How does an antibody grip a surface where flexible, oily methionines lie beside a tyrosine and charged lysines? Nonpolar side chains need cover, while polar groups need water or a partner. That is the problem posed by this largely helical site on an SCP2 domain-containing protein from Paracoccaceae.

Target: MSAILEHAVARLSQKIAKFDGVIKFSIIDEGEILLDQKGVRIEGGPSQATLTASADVFEKILLSELNAMTAYMSGKLQINGDMSVVMRLARALSA

Starting antibody Fv: VH: QVQLQQPGAELVKPGASVKLSCKASGYTFTSYWMHWVKQRPGRGLEWIGRIFPKNDETAYNEKFKSKATLQVDKPSSTAYMQLSSLTSEDSAVYYCARTSDDDYYGLAYWGQGTTLTVSS VL: QAVVTQESALTTSPGETVTLTCRSSTGAVTEGQLPNWVQEKPDHLFTGLIGGTTYRLPGVPARFSGSLIGDKAALTITGGQTEDEAIYFCALTSITDQVFGGGTKLTVL

A model of the two together, with the target as the first chain:
């Protein structure tokens, strides 16, 4: 079990407690985190969208050191699935 | 050094299809989005779409979804844009452009453009 | 579909400071729209100038700077040069689209 995943869950939980949708965060070489109406947890499974990046890239985004759209447009963040759900997540995290 | 090479001109007949090329060198081709842009006199620049060569992910301007198809050939580091059902409205200069290296988005590197002429 | 608006033409003189603006029909321009600037010189020579609102791309002279001013993205040329006579395009970006402005023709007299 990755300490990086445990820290990622803690940090993401501080930004968003729950979400009306199912988002999966795939952290390269570490594992998966799920965000839904039940909250944030280390869990795989089906999702409406999956965000894939390195732990470093996700950390920079959460610390507001790297803009998420910049990461996507530069190829450091990959997005698979329902883009409308991702856009709702982006708005929720910007509040 | 980053280079994007495009043929200077293409002459095609109405109703035909054409496949425009953009050969990339000087960087890891699969790691960066490649964008395509149309320029007509008096109409400025129009973004056509982009492709991520690693996984073939694409995004298109809605106006061009039925007109343009973006593809890559990874072994040759070449991006392609196919334009179908050509009309005189497709006569333009077409550019490929690559995003910047750093944490800030911009279209840093541009090809010299291909002048497409659609003529009977 | 957003419309991105720029001044159609501006005139300046060598040594003067000029600011070009970039406005969105959907509201105030934000950093999340990734405002970026491109220069077109004669013979269709395109060069990226500014990325991510403020970042000067490699090789771009220090006289070029980007910012947000009020509701707009801005490109400022401090101490303009005669070789800065060109067409300048801004672009605003979303996950599914990228929209260029109409371009500003800058004349340096």
């Amino acid at each position: 079990m990755s300490a990086i995943l445990e820290h990622a869950v803690a940090r993401l939980s501080q930004k968003i407690a729950k979400f009306d949708g199912v988002i999966k965060f795939s952290i390269i070489d570490e594992g998966e985190i799920l965000l839904d109406q039940k909250g944030v947890r280390i869990e795989g499974g089906p999702s409406q969208a999956t965000l894939t990046a390195s732990a470093d890239v996700f950390e920079k985004i959460l610390l507001s050191e790297l803009n998420a759209m910049t990461a996507y447009m530069s190829g450091k963040l990959q997005i698979n699935g329902d883009m409308s759900v991702v856009m709702r997540l982006a708005r929720a995290l910007s509040a | 050094q980053v280079q994007l090479q495009q043929p200077g001109a293409e002459l095609v007949k109405p109703g035909a299809s054409v496949k425009l090329s953009c050969k990339a060198s000087g960087y890891t081709f699969t790691s960066y989005w490649m964008h395509w842009v149309k320029q007509r006199p008096g109409r400025g620049l129009e973004w056509i779409g982009r492709i991520f060569p690693k996984n073939d992910e694409t995004a298109y301007n809605e106006k061009f979804k039925s007109k343009a198809t973006l593809q890559v050939d990874k072994p040759s580091s070449t991006a392609y844009m196919q334009l179908s059902s050509l009309t005189s409205e497709d006569s333009a200069v077409y550019y490929c452009a690559r995003t910047s290296d750093d944490d800030y988005y911009g279209l840093a590197y541009w090809g010299q453009g291909t002048t497409l002429t659609v003529s009977s | 579909q957003a419309v991105v608006t720029q001044e159609s033409a501006l005139t300046t003189s060598p040594g003067e400071t000029v600011t070009l603006t970039c406005r969105s029909s959907t509201g105030a321009v934000t950093e999340g729209q990734l405002p970026n600037w491109v220069q077109e010189k004669p013979d269709h020579l395109f060069t990226g100038l500014i990325g991510g609102t403020t970042y000067r791309l490699p090789g771009v002279p220090a006289r070029f700077s980007g910012s947000l001013i009020g509701d707009k993205a801005a490109l400022t040329i401090t101490g303009g040069q005669t070789e800065d006579e060109a067409i300048y395009f801004c672009a605003l970006t979303s996950i599914t689209d990228q929209v260029f402005g109409g371009g500003t023709k800058l004349t340096v007299l």

All structures and binding effects here come from computation, so experiments might tell a different story. Numbering runs sequentially along each chain, and each round is compared with the baseline, the best design so far.

What happens if heavy-chain Glu57, in CDR-H2, changes to Asp?

Prediction: Binding is improved, and the mutation enters the baseline. Both acids hydrogen-bond to target Tyr72. Asp is one carbon shorter, so it may make the same bond while giving up less freedom of movement.

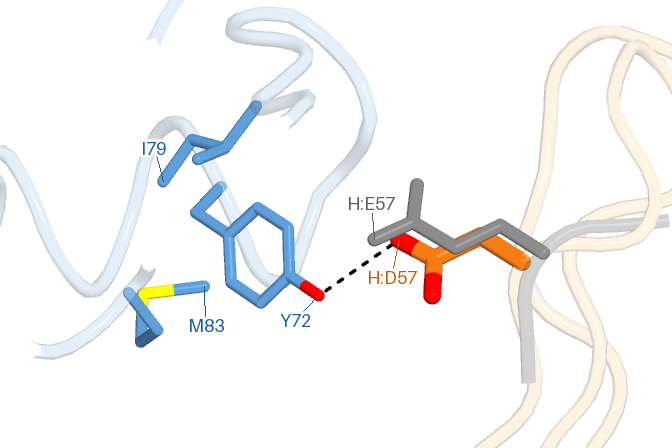
Heavy-chain Glu57 (gray) to Asp (orange), with target Tyr72, Ile79 and Met83 in blue. Throughout, dashed lines are the polar contacts of just the one model drawn; the text goes by what most predictions agree on, which may be fewer bonds.

What about light-chain Ile95 to Trp, in CDR-L3?

Prediction: The modelled interaction gets much stronger, and Trp is kept. Ile lies against target Met69, Tyr72, Met83 and Met87. Trp retains these and also reaches target Ala68 and Ile79, suggesting that its broad ring covers this hydrophobic patch more fully.

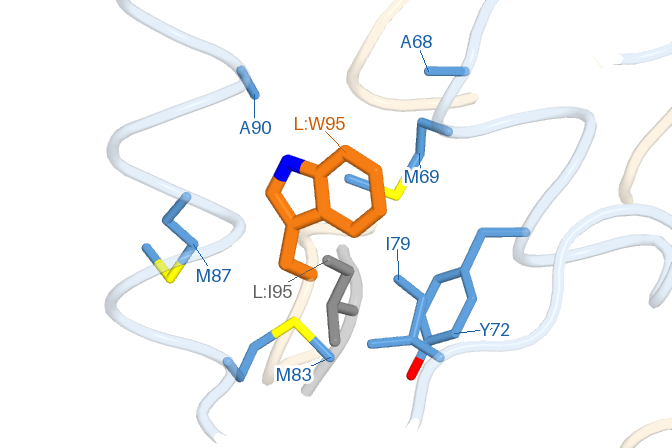
Light-chain Ile95 to Trp, among target Ala68, Met69, Tyr72, Ile79, Met83 and Met87.

How does heavy-chain Asp57 to Pro fare alongside heavy-chain Tyr105 to Leu, in CDR-H3?

Prediction: Binding is greatly reduced, so the baseline stands. Asp57 hydrogen-bonds to target Tyr72 and Tyr105 rests on target Met73, but the variant cannot be placed reliably. Pro lacks Asp's polar group and Leu lacks Tyr's ring; either loss could matter.

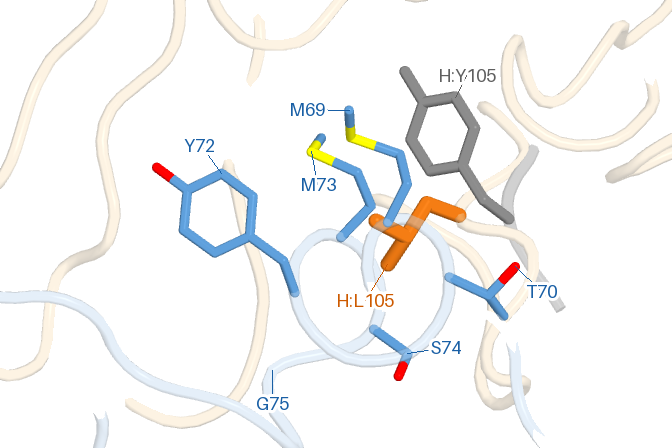
Heavy-chain Tyr105 to Leu, overlaid on the baseline pose near target Tyr72, Met73 and Ser74.

What follows from heavy-chain Asp102 to Gly, in CDR-H3?

Prediction: The modelled interaction gets weaker, and the variant is set aside. Packing against target Lys76 gives way to a backbone hydrogen bond. Heavy-chain Asp103 switches its salt bridge from target Lys76 to Lys60, while light-chain Trp95 loses target Ala68 and Tyr72. A more flexible loop may be shifting the wider interface.

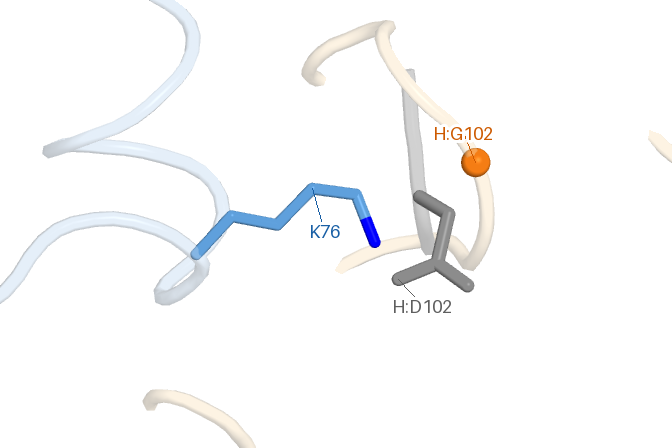
Heavy-chain Asp102 to Gly, beside target Lys76.

And heavy-chain Asp102 to Thr?

Prediction: This mutation is expected to be very harmful and is dropped. Asp leans on target Lys76, whereas Thr yields no dependable binding arrangement. Its branch close to the backbone may disfavor a loop shape open to Asp and Gly.

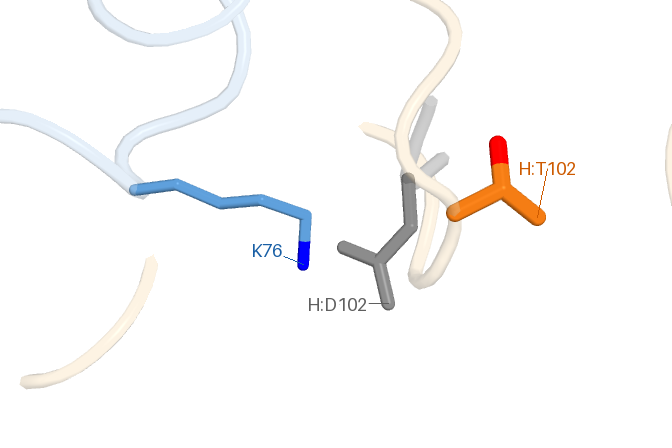
Heavy-chain Asp102 to Thr, beside target Lys76.

What if heavy-chain Asp102 to Gly comes with light-chain Thr93 to Ala, in CDR-L3?

Prediction: Binding is improved, and both mutations join the baseline. Gly only grazes target Ser74 and Lys76, and Ala brushes target Met69 and Met73, where Thr sits firmly against Met73. Heavy-chain Asp103 gains a salt bridge to target Lys60.

Since Gly alone is predicted to be harmful, Ala makes the difference in this setting, perhaps by giving the interface room to settle. Its effect without Gly is untested.

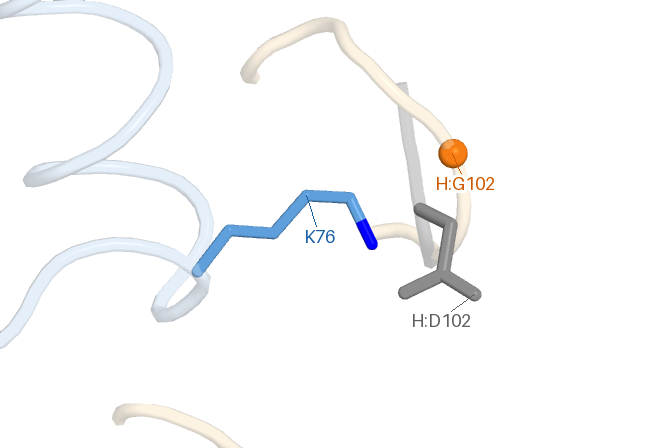
Heavy-chain Asp102 to Gly in the paired variant, with target Lys76.

What comes of heavy-chain Thr99 to Val and Ser100 to Val, in CDR-H3, plus light-chain Ser94 to Thr, in CDR-L3?

Prediction: The modelled interaction gets stronger, and all three are carried forward. Val99 skims target Ser74 as well as Met73, position 100 still has no lasting contact, and position 94 stays at the fringe of target Met69 and Met73.

Elsewhere, heavy-chain Asp101 gains a salt bridge to target Lys76, while heavy-chain Asp57 loses its packing against target Tyr72. The benefit may come through loop shape, and no single mutation can claim it.

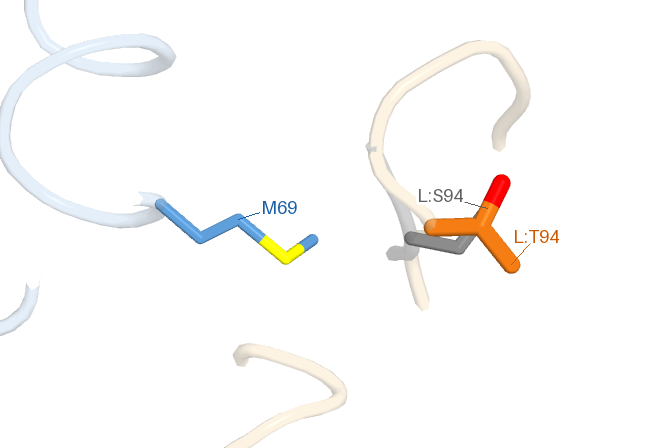
Light-chain Ser94 to Thr, near target Met69.

What does a charge reversal in CDR-H2, heavy-chain Lys54 to Glu, do?

Prediction: Binding is essentially unchanged, and the baseline keeps Lys. Lys only just reaches target Gln78, and Glu makes no consistent contact, so this charge probably matters little.

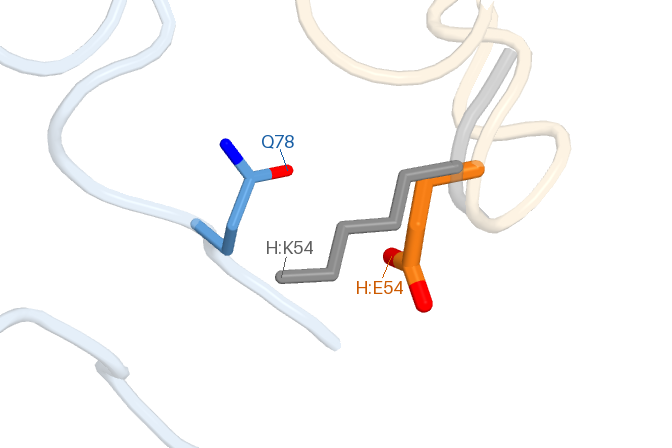
Heavy-chain Lys54 to Glu, near target Gln78.

How about heavy-chain Tyr105 to Asp?

Prediction: The modelled interaction gets far weaker, so Tyr stays. Its ring covers target Met73, while the variant has no trustworthy placement. A short, charged side chain is probably a poor partner for methionine, since burying a charge means stripping away its water.

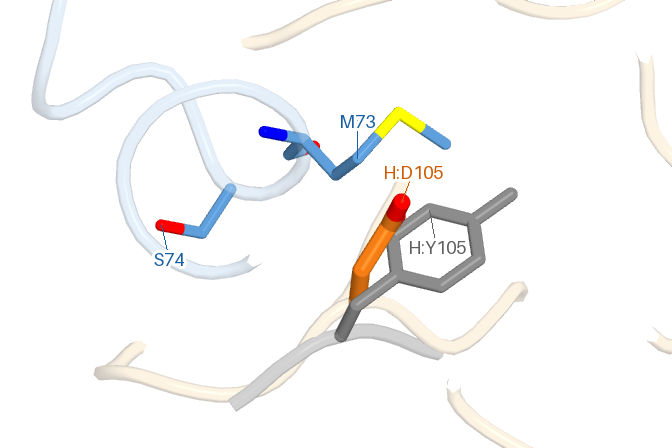
Heavy-chain Tyr105 to Asp, overlaid on the baseline pose near target Met73 and Ser74.

What results from heavy-chain Val99 to Tyr and Gly102 to Asp, with light-chain Leu34 to Val in CDR-L1?

Prediction: Binding is sharply reduced, and none is kept. In the baseline, Val99 and Gly102 touch the target lightly, and Leu34 nestles against target Met69 and Met73. The new geometry is uncertain, so crowding by Tyr or Asp and lost reach with Val are only possibilities.

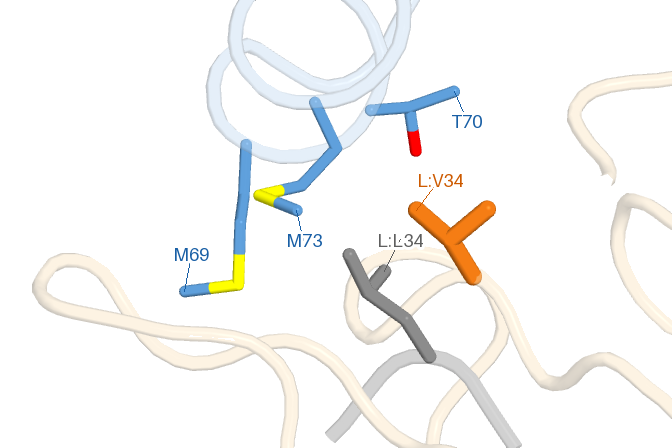
Light-chain Leu34 to Val, with target Met69, Thr70 and Met73.

Where do heavy-chain Tyr104 to Gln, in CDR-H3, and light-chain Thr94 to Leu take us?

Prediction: The pair is expected to be very harmful, and the baseline holds. Gln, like Tyr, grazes target Thr70 and Ser74, while Leu loses Thr's faint contact with target Met69 and Met73. Heavy-chain Arg50 replaces heavy-chain Asp57 in hydrogen-bonding to target Tyr72. Heavy-chain Asp101 loses its bridge to target Lys76, and light-chain Trp95 loses target Ala68, so the damage may be largely indirect.

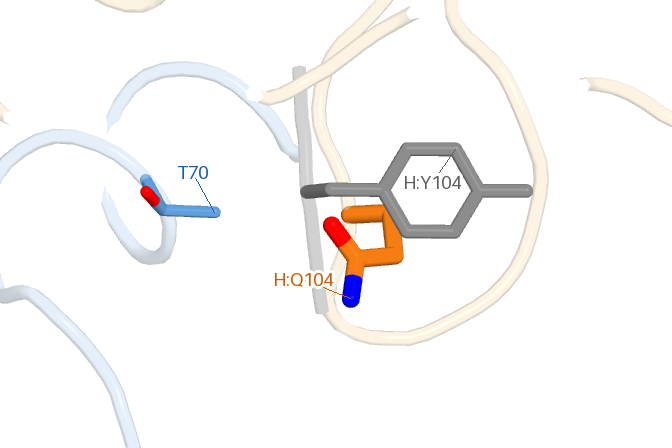
Heavy-chain Tyr104 to Gln, near target Thr70.

What if heavy-chain Phe52 to Thr, in CDR-H2, accompanies heavy-chain Gly102 to Asp?

Prediction: The modelled interaction gets much weaker, and both are discarded. Phe lies against target Gly75 and Gln78, and Gly102 skims target Ser74 and Lys76; the variant's contacts are unresolved. Losing the ring, restricting the loop, or both could be responsible.

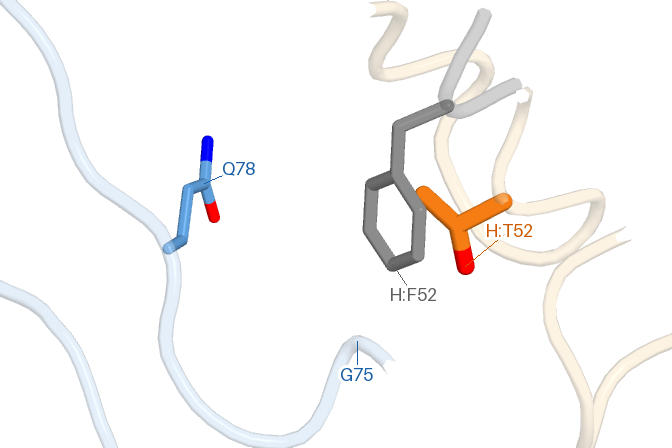
Heavy-chain Phe52 to Thr, with target Gly75 and Gln78.

How does the site respond to light-chain Leu34 to Tyr?

Prediction: Binding is greatly reduced, so Leu remains. Tyr keeps contact with target Met69 and adds hydrogen bonds to target Asn67 and Thr70, but both it and heavy-chain Arg50 lose their packing against target Met73. New hydrogen bonds, which must compete with water, apparently cannot repay the lost cover on that methionine.

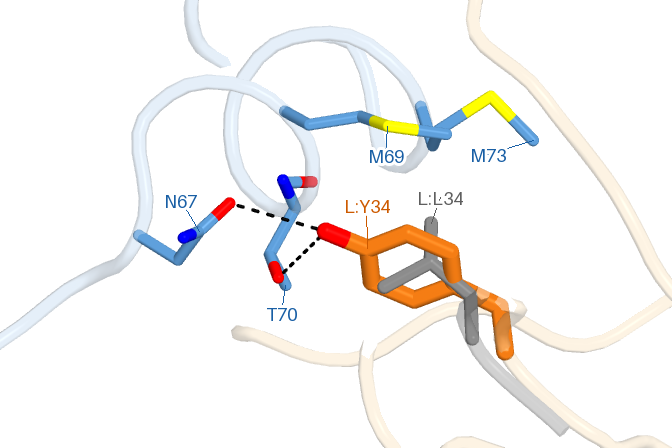
Light-chain Leu34 to Tyr, among target Asn67, Met69, Thr70 and Met73.

What about heavy-chain Asp103 to Gly together with light-chain Ala93 to Asp?

Prediction: Expected binding falls steeply, and neither is adopted. Asp103 bridges to target Lys60 and rests on target Leu66 and Lys76, while Ala93 borders target Met69 and Met73. No convincing complex emerges, but removing a paired charge and putting one beside methionines could each be costly.

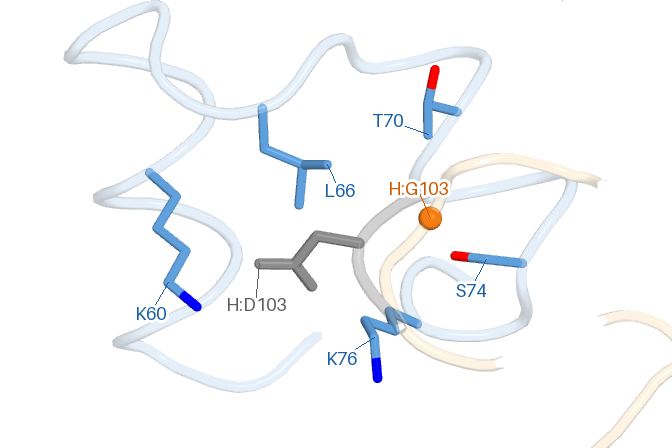
Heavy-chain Asp103 to Gly, overlaid on the baseline pose near target Lys60, Leu66 and Lys76.

What happens with heavy-chain Val99 to Met and heavy-chain Tyr105 to Met?

Prediction: The modelled interaction gets far weaker, leaving the baseline in place. Met99 presses on target Met73, which Val only brushes, and Met105 extends beyond target Met73 to Thr70 and Ser74. Yet heavy-chain Asp103 loses its bridge to target Lys60. The extra contact may not offset that loss and the cost of ordering flexible side chains.

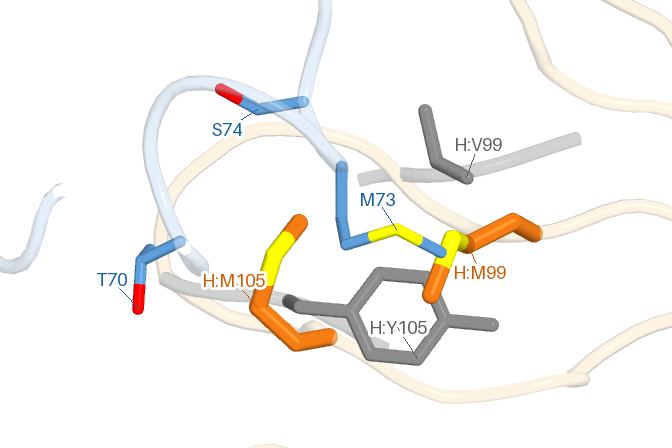
Heavy-chain Val99 to Met and Tyr105 to Met, with target Thr70, Met73 and Ser74.

How do heavy-chain Val99 to Ala and light-chain Thr94 to Met fare?

Prediction: Together they are expected to be very harmful, and neither is retained. Val99 and Thr94 both lie at the edge of target Met73. The variant cannot be positioned with any certainty, and those faint contacts do not explain so large a loss.

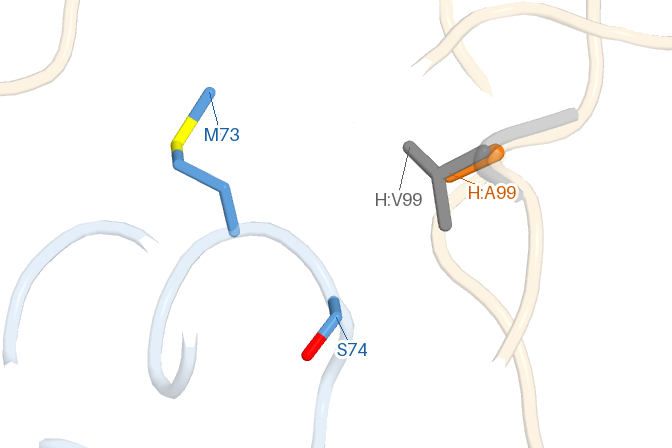
Heavy-chain Val99 to Ala, near target Met73 and Ser74.

The best design overall comes from round seven, with predicted binding much improved over the start. It carries heavy-chain Asp57, Val99, Val100 and Gly102, and light-chain Ala93, Thr94 and Trp95.

Final design: VH: QVQLQQPGAELVKPGASVKLSCKASGYTFTSYWMHWVKQRPGRGLEWIGRIFPKNDDTAYNEKFKSKATLQVDKPSSTAYMQLSSLTSEDSAVYYCARVVDGDYYGLAYWGQGTTLTVSS VL: QAVVTQESALTTSPGETVTLTCRSSTGAVTEGQLPNWVQEKPDHLFTGLIGGTTYRLPGVPARFSGSLIGDKAALTITGGQTEDEAIYFCALATWTDQVFGGGTKLTVL

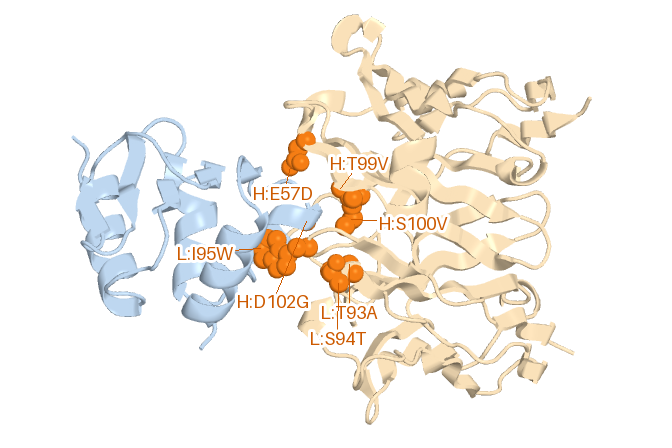
The final complex, with the target pale blue, the antibody pale orange and the mutated side chains as orange spheres.

So what does this target want? The predictions favor a broad aromatic ring at light-chain 95, covering the patch around target Met69, Tyr72, Met83 and Met87. They favor surrounding target Met73 with light-chain Leu34 and heavy-chain Trp33, Arg50 and Tyr105, with heavy-chain Phe52 over target Gly75, although Trp33 and Arg50 are never varied.

Around that core, the favored design uses short acids: heavy-chain Asp57 for target Tyr72, and heavy-chain Asp101 and Asp103 for target Lys76 and Lys60. Small residues at heavy-chain 102 and light-chain 93 are favored as a pair, and compact branched ones at heavy-chain 99 and 100 and light-chain 94 as a group.

The predictions argue against Asp at heavy-chain 105, Thr at heavy-chain 102 and Tyr at light-chain 34, and more broadly against trading nonpolar cover of target Met73 for extra polar contacts.